# Side-chain changes in a nanobody designed against a DUF3846 protein

The target was a DUF3846 domain-containing protein from Micrococcaceae.

Target sequence: MDTTKYTALIIPDDDAEAVRVERLEYNPEVLEGLVCGVLEDVIRGDWCVYLNAEGHYANHPVNARAARLMQECGVDDVVVPRGTAVFLGRGRNWGSAADVPEHLIRRAEQLFGGSGMAA

Starting nanobody, numbered sequentially: QVQLVESGGGLVQAGGSLRLSCAASGSSFRFIEMGWYRQAPGKQRELVAAISISGKTNYADSVKGRFTISRGNAKNTVYLQMNSLSVEDTAVYYCAAAHTYWIGKPINEESFDYWGQGTQVTVSS

The two are predicted to dock like this:
């Protein structure tokens, strides 16, 4: 029926909110709701990160957890994510989505899953 | 309409083993987390085991080393292998599934979106 849902890794900018994995619809309204604004994407091979395009201008806080994950899983990363970050895979066709690669989920578990409840 | 169906419950002598199965129908997608809860008479329902889409498992301390949760080959199928059963394991066992998996947070019953009807496991001495 609806085949547009994908597994996403969501890292809120608020350290009091836990990192989560969930299935979401790949459409602009859903993604804009999560990042609370206009979308931008940061592409890293077979995965990407969706962010608020205006986070830089609005001085939104740096998302340290997203930055750390991007640094550990990226090749050469100079982007500093701000606000809530939504990680997804990239589909086979240009502009399409896929489930976030499992290695990102496993790395997030390593980085944020232990006794890291006090951010 | 999503339905979770448990099977494999029954009567078993202490020290014995049972294997519970749970299969989901009516879902076109994989659940992010699936697990097993149990409720003994007069007690609150408690987590037994859970397994995430990444394969990470979690167990209640009371069942560690005796119970094993695993995913089946079929989409949205999970098993609970229960070994070295004792009368304290007597309960109704419920399969549960969730759309969300929280990293770094204790598993909360309220985060599960779908529940089976339950299957009785009775361990006799």
């Amino acid at each position: 029926m609806d085949t547009t849902k994908y597994t996403a890794l969501i890292i809120p900018d608020d350290d009091a909110e836990a990192v989560r994995v969930e299935r979401l619809e790949y459409n602009p309204e859903v993604l804009e709701g999560l990042v609370c604004g206009v979308l931008e994407d940061v592409i890293r091979g077979d995965w990407c990160v969706y962010l608020n395009a205006e986070g830089h201008y609005a001085n939104h806080p740096v998302n340290a957890r997203a930055a750390r994950l991007m640094q550990e899983c990226g090749v050469d990363d100079v982007v500093v994510p701000r606000g809530t970050a939504v990680f997804l895979g990239r589909g086979r066709n240009w502009g399409s989505a896929a489930d976030v690669p499992e290695h990102l989920i496993r790395r997030a578990e390593q980085l944020f899953g232990g006794s890291g409840m006090a951010a | 309409q999503v339905q979770l169906v448990e099977s494999g419950g029954g009567l078993v002598q202490a020290g014995g083993s049972l294997r519970l199965s749970c299969a989901a129908s009516g879902s076109s997608f994989r659940f992010i987390e699936m697990g097993w809860y149990r409720q003994a008479p007069g007690k609150q329902r408690e987590l037994v085991a859970a397994i995430s889409i990444s394969g990470k498992t979690n167990y209640a301390d009371s069942v560690k080393g005796r119970f094993t949760i695993s995913r089946g080959n079929a989409k949205n199928t999970v098993y609970l292998q229960m070994n070295s059963l004792s009368v304290e394991d007597t309960a109704v066992y419920y399969c549960a599934a969730a759309h969300t998996y929280w990293i770094g947070k204790p598993i909360n019953e309220e985060s599960f979106d779908y529940w089976g009807q339950g299957t009785q496991v009775t361990v006799s001495s």

All structures and binding effects described here were computed and would need experimental testing.

## Step 1. Ser52→Arg and Lys105→Arg

The Ser52→Arg, Lys105→Arg variant was predicted to bind more tightly than the starting design. In CDR3, Arg105 retained lysine's packing against target Ala18 and added a hydrogen bond to the target Ala16 backbone. CDR2 residue 52 still only grazed target Glu109. Binder His99 gained a backbone hydrogen bond with target Arg23, while binder Tyr101 stopped packing against Glu109. Neither change could be credited alone, and both were carried forward as the reference.

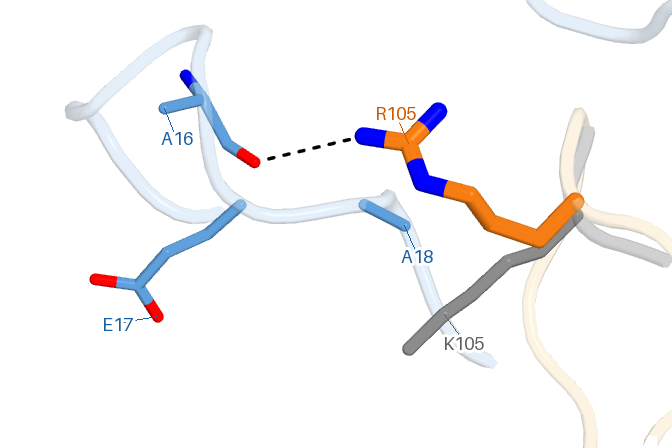
Lys105→Arg, with the old side chain gray, the new one orange, and target Ala16, Glu17 and Ala18 blue. These views use one predicted model apiece and draw its polar contacts as dashes; the discussion ignores those that don't recur across predictions.

## Step 2. Ile103→Gln

Predicted affinity after Ile103→Gln was greatly reduced. In CDR3, Ile103 had paired its backbone with target Val19 and nestled against target Val19, Ala108, Glu109 and Phe112. The variant could not be placed reliably on the target, suggesting that polar glutamine ill suited this largely hydrophobic patch.

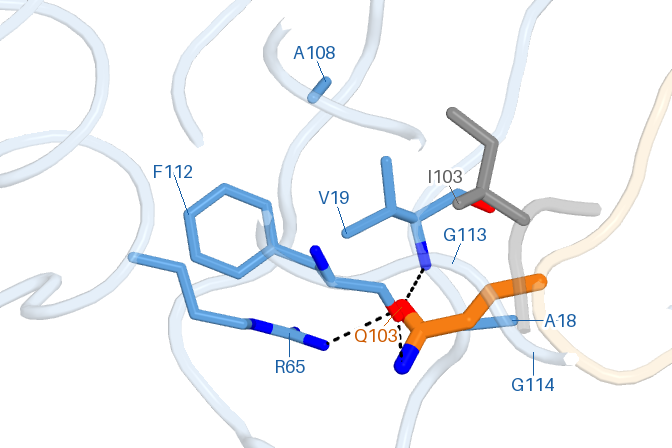
Ile103→Gln with target residues including Val19, Ala108 and Phe112.

## Step 3. Ile53→His and Pro106→Phe

Modelled binding by the Ile53→His, Pro106→Phe variant trailed that of the reference. In CDR2, histidine exchanged light contacts with target Thr7, Val21, Glu102 and Ile105 for a hydrogen bond to Glu102. CDR3 Pro106 had brushed target Met117, whereas phenylalanine found no lasting partner. Among other shifts, binder Ser54 lost its hydrogen bond to target Glu109. Either change could have been responsible.

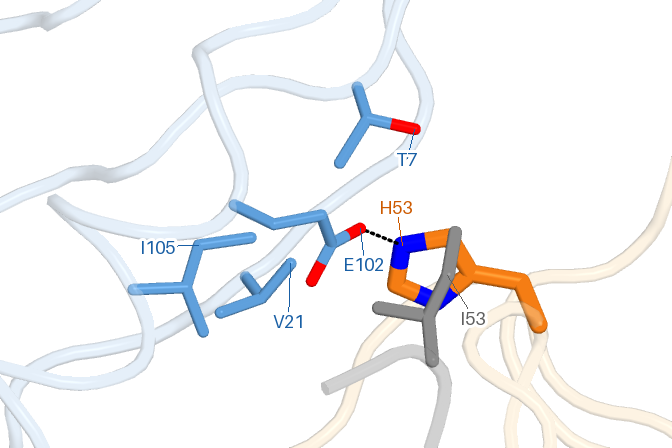
Ile53→His with target Thr7, Val21, Glu102 and Ile105.

## Step 4. Lys56→Arg

The Lys56→Arg variant was expected to bind about as well as the reference. This CDR2 arginine rested against target Glu109, which lysine had scarcely reached. With the charge conserved, closer contact apparently added little, and lysine was retained.

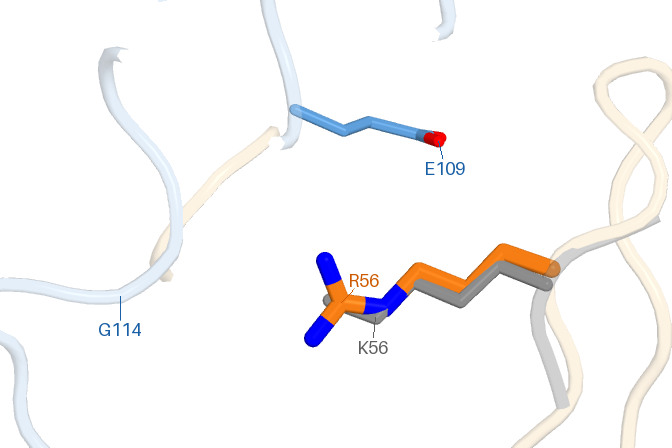
Lys56→Arg with target Glu109 and Gly114.

## Step 5. Ile53→Val and Pro106→Gln

Computed affinity after Ile53→Val and Pro106→Gln was essentially unchanged. Valine, also branched and nonpolar, preserved isoleucine's light contacts, and Gln106 made no persistent target contact. Proline thus seemed dispensable, although neither change was kept.

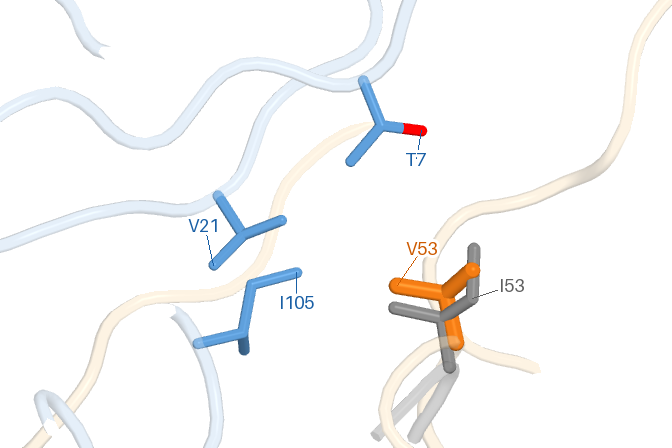
Ile53→Val with target Thr7, Val21 and Ile105.

## Step 6. Trp102→Tyr

Predicted binding by the Trp102→Tyr variant resembled that of the reference. Both CDR3 side chains lay against target Ala18 and Arg20, suggesting that a single aromatic ring covered this surface adequately. Tryptophan was retained.

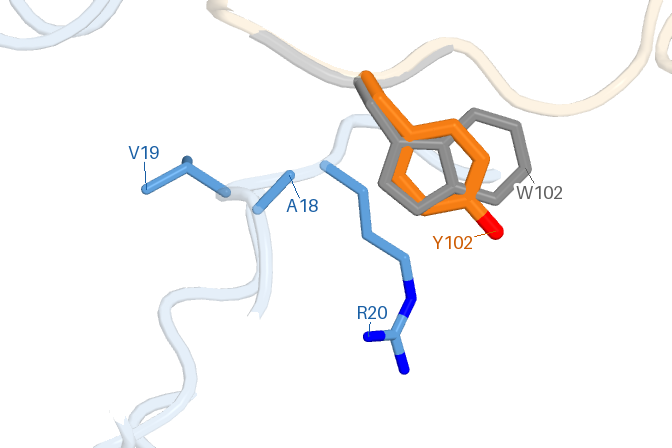
Trp102→Tyr with target Ala18, Val19 and Arg20.

## Step 7. Ile32→Arg

The Ile32→Arg variant was predicted to bind far less tightly than the reference. In CDR1, Ile32 had covered target strand residues Thr7, Val21, Glu22 and Arg23. Arginine kept only Val21 of these and formed a salt bridge with target Glu102. Hydrogen bonds from binder Ser54 to target Glu109 and binder His99 to target Arg23 disappeared. The new charge pair apparently could not offset the disrupted fit.

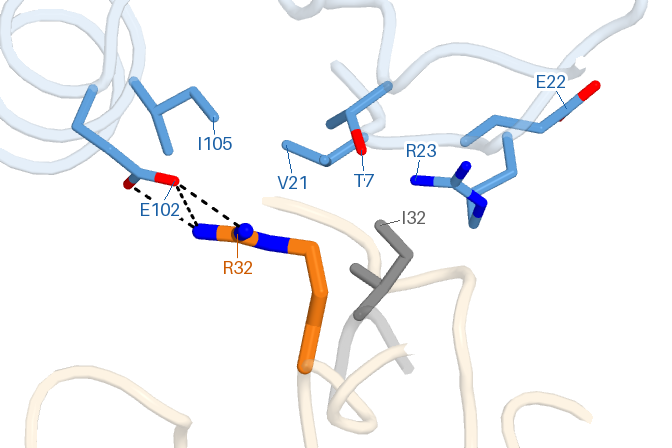
Ile32→Arg with target residues including Thr7, Val21, Arg23 and Glu102.

## Step 8. Ile53→Tyr

Modelled affinity after Ile53→Tyr was reduced. Where isoleucine had made only glancing contacts, tyrosine packed against target Thr7 and Ile105 and hydrogen-bonded to target Asp99. These gains did not explain the decline, although steps 3 and 5 were also consistent with a preference for compact aliphatic residues here.

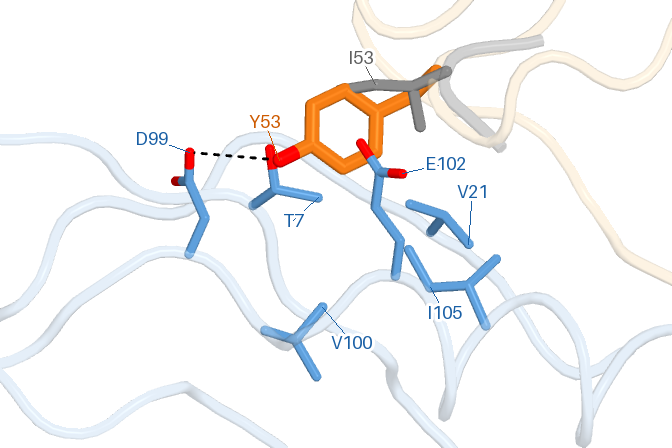
Ile53→Tyr with target residues including Thr7, Asp99 and Ile105.

## Step 9. His99→Thr

Computed binding by the His99→Thr variant surpassed that of the reference. This CDR3 threonine kept the backbone hydrogen bond with target Arg23 and also packed against it, while binder Phe29 lost its packing there. Threonine's preference for extended backbones may have suited pairing with the target strand. The variant became the reference.

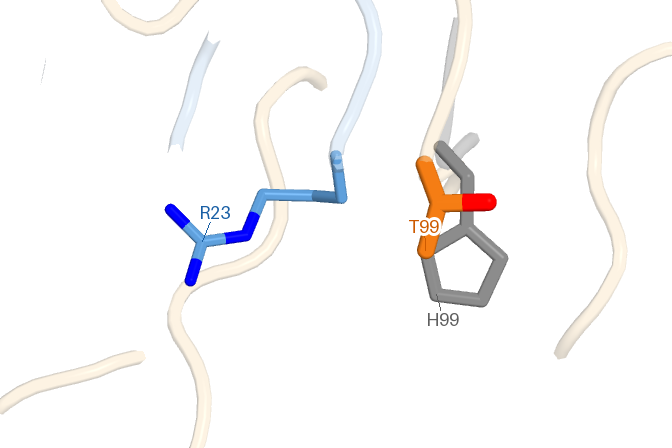
His99→Thr with target Arg23.

## Step 10. Phe29→Asp

The Phe29→Asp variant was expected to bind far more tightly than the reference. In CDR1, phenylalanine had only skimmed target Arg23, whereas aspartate packed against it and formed a salt bridge. Binder Arg30 also gained a salt bridge with target Asp99, and binder Lys56 settled against target Glu109. Better charge complementarity probably drove the gain, and this variant became the reference.

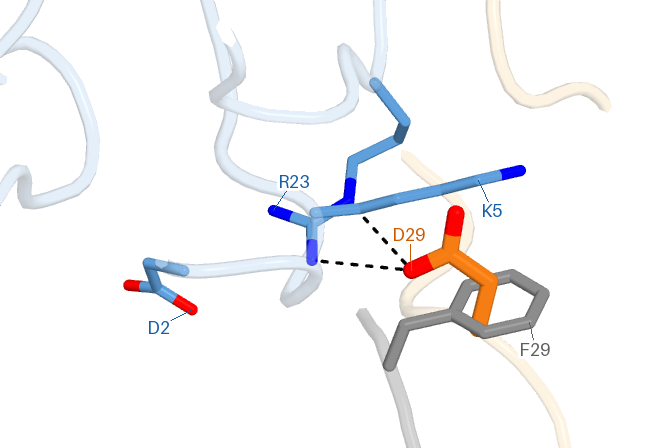
Phe29→Asp with target Asp2, Lys5 and Arg23.

## Step 11. Tyr59→Val and Gly104→Tyr

Predicted affinity after Tyr59→Val and Gly104→Tyr was reduced. CDR2 residue 59 had no stable target contact in either form. In CDR3, Gly104 had lightly touched target Phe112 and Gly113, while tyrosine pressed against target Gly113 and Met117. Binder Ile103 traded target Phe112 for Val21, and binder Arg105 lost target Ala16 and Ala18. Added bulk may have displaced the loop, although Val59 could also have contributed.

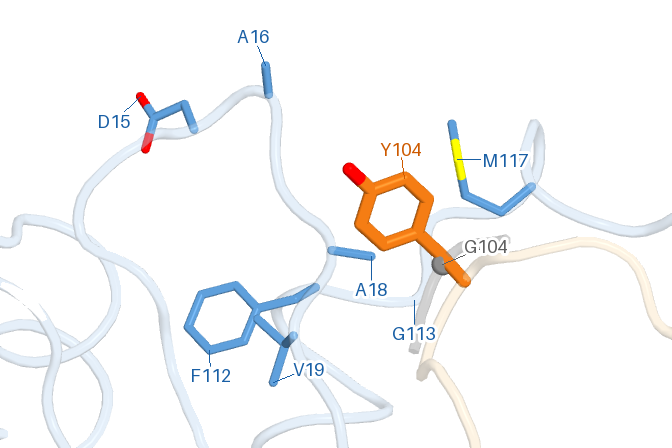
Gly104→Tyr with target residues including Phe112, Gly113 and Met117.

## Step 12. Ile32→Glu and Thr99→Met

Modelled binding by the Ile32→Glu, Thr99→Met variant fell short of the reference. Glu32 kept isoleucine's packing and added hydrogen bonds to target Thr7 and the target Arg23 backbone, while Met99 reproduced threonine's contacts. Binder Asp29 gained a salt bridge with target Lys5, and binder Arg105 lost its bond to target Ala16. The contacts gave no clear explanation. Partly burying a charge at position 32 may have been costly, but neither change was tested alone.

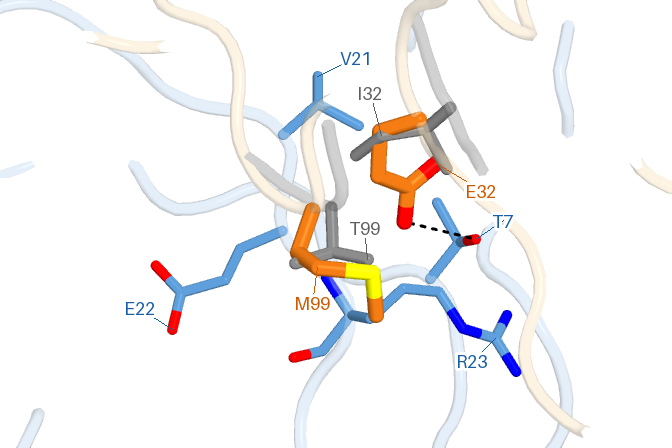
Ile32→Glu and Thr99→Met with target Thr7, Val21, Glu22 and Arg23.

## Step 13. Asp29→Tyr and Thr99→Tyr

The Asp29→Tyr, Thr99→Tyr variant was predicted to bind less tightly than the reference. Tyr29 hydrogen-bonded to the target backbone at Thr3 and Lys5 and lay against target Thr4, Lys5 and Arg23, while Tyr99 kept threonine's contacts. The salt bridges from binder Asp29 to target Arg23 and binder Arg30 to target Asp99 were lost, plausibly outweighing the additions.

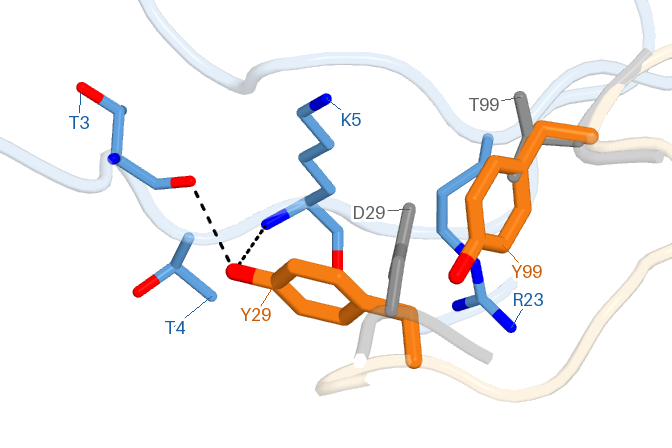
Asp29→Tyr and Thr99→Tyr with target Thr3, Thr4, Lys5 and Arg23.

## Step 14. Tyr101→Trp and Pro106→Val

Computed affinity after Tyr101→Trp and Pro106→Val was sharply reduced. In CDR3, Trp101 preserved backbone pairing and packing with target Val21, but replaced tyrosine's hydrogen bond to target Glu109 with packing against target Ile105 and Glu109. Binder residue 106 still had no lasting contact. Despite gains elsewhere, binder Thr99 lost both contacts with target Arg23, and binder Ser54 its bond to Glu109. The larger ring may have shifted the interface, though its effect was not isolated.

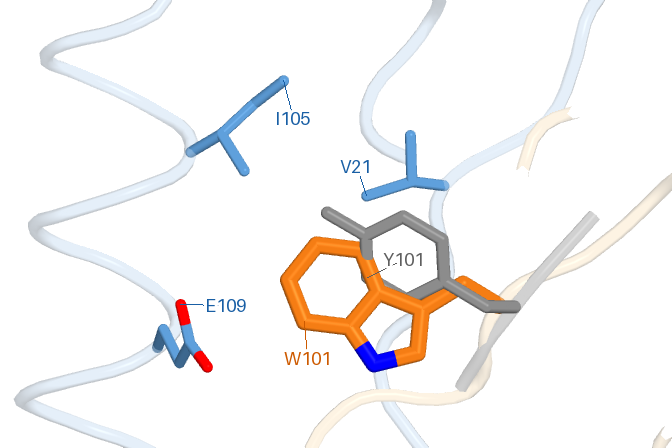
Tyr101→Trp with target Val21, Ile105 and Glu109.

## Step 15. Thr99→Tyr

Predicted binding by the Thr99→Tyr variant was similar to that of the reference. Tyrosine maintained backbone pairing and packing with target Arg23, although binder Arg105 lost its bond to target Ala16. This tolerance pointed to Asp29→Tyr as the likely liability in step 13. Threonine was retained.

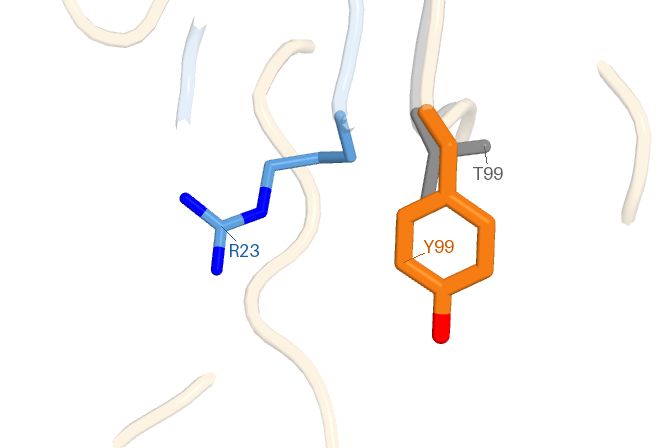
Thr99→Tyr with target Arg23.

## Step 16. Arg30→Glu and Tyr101→Phe

The Arg30→Glu, Tyr101→Phe variant was expected to bind about as well as the reference. In CDR1, Glu30 gave up salt bridges with target Asp99 and Glu102 but packed against target Arg23, removing a close pair of positive charges. Phe101 kept both contacts with target Val21 but lacked the hydroxyl that had bonded to target Glu109. Binder Arg52 gained a salt bridge with Glu109, and binder Arg105 lost its bond to target Ala16. Gains and losses may have cancelled, and neither change was kept.

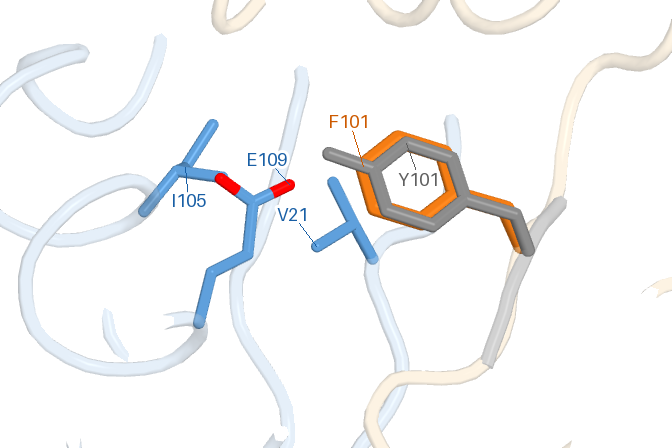
Tyr101→Phe with target Val21, Ile105 and Glu109.

## Final design and target preferences

The best design combined Phe29→Asp, Ser52→Arg, His99→Thr and Lys105→Arg. Its interface was modelled with confidence, and its predicted binding far exceeded that of the starting nanobody.

Final sequence: QVQLVESGGGLVQAGGSLRLSCAASGSSDRFIEMGWYRQAPGKQRELVAAIRISGKTNYADSVKGRFTISRGNAKNTVYLQMNSLSVEDTAVYYCAAATTYWIGRPINEESFDYWGQGTQVTVSS

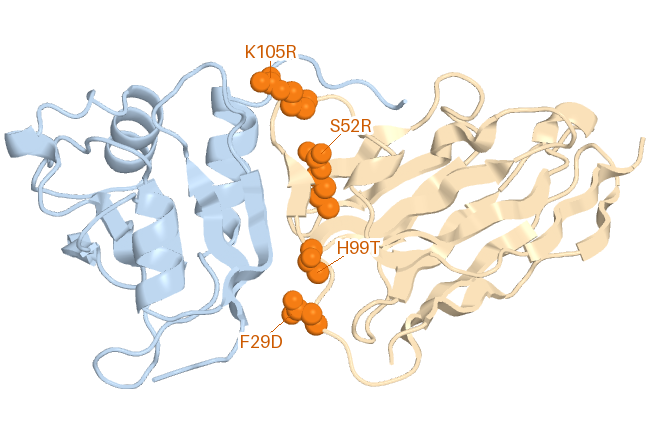
The final complex, with the target pale blue, the binder pale orange and side chains differing from the start as orange spheres.

The predictions favored backbone pairing of binder residues 99, 101 and 103 with target Arg23, Val21 and Val19, respectively. On the binder, this went with threonine or tyrosine at 99, tyrosine or possibly phenylalanine at 101, either tested aromatic at 102, and hydrophobic isoleucine at 103. They also favored Asp29 opposite target Arg23, isoleucine at 32 and a compact aliphatic residue at 53, with binder Ser54 hydrogen-bonded to target Glu109.

The predictions disfavored arginine at binder position 32, tyrosine at 53 and glutamine at 103. Paired changes cast further doubt on Tyr29, Glu32, His53, Trp101 and Tyr104. Additional contacts often brought no predicted benefit, so preserving backbone pairing, hydrophobic fit and complementary charge appeared the better guide.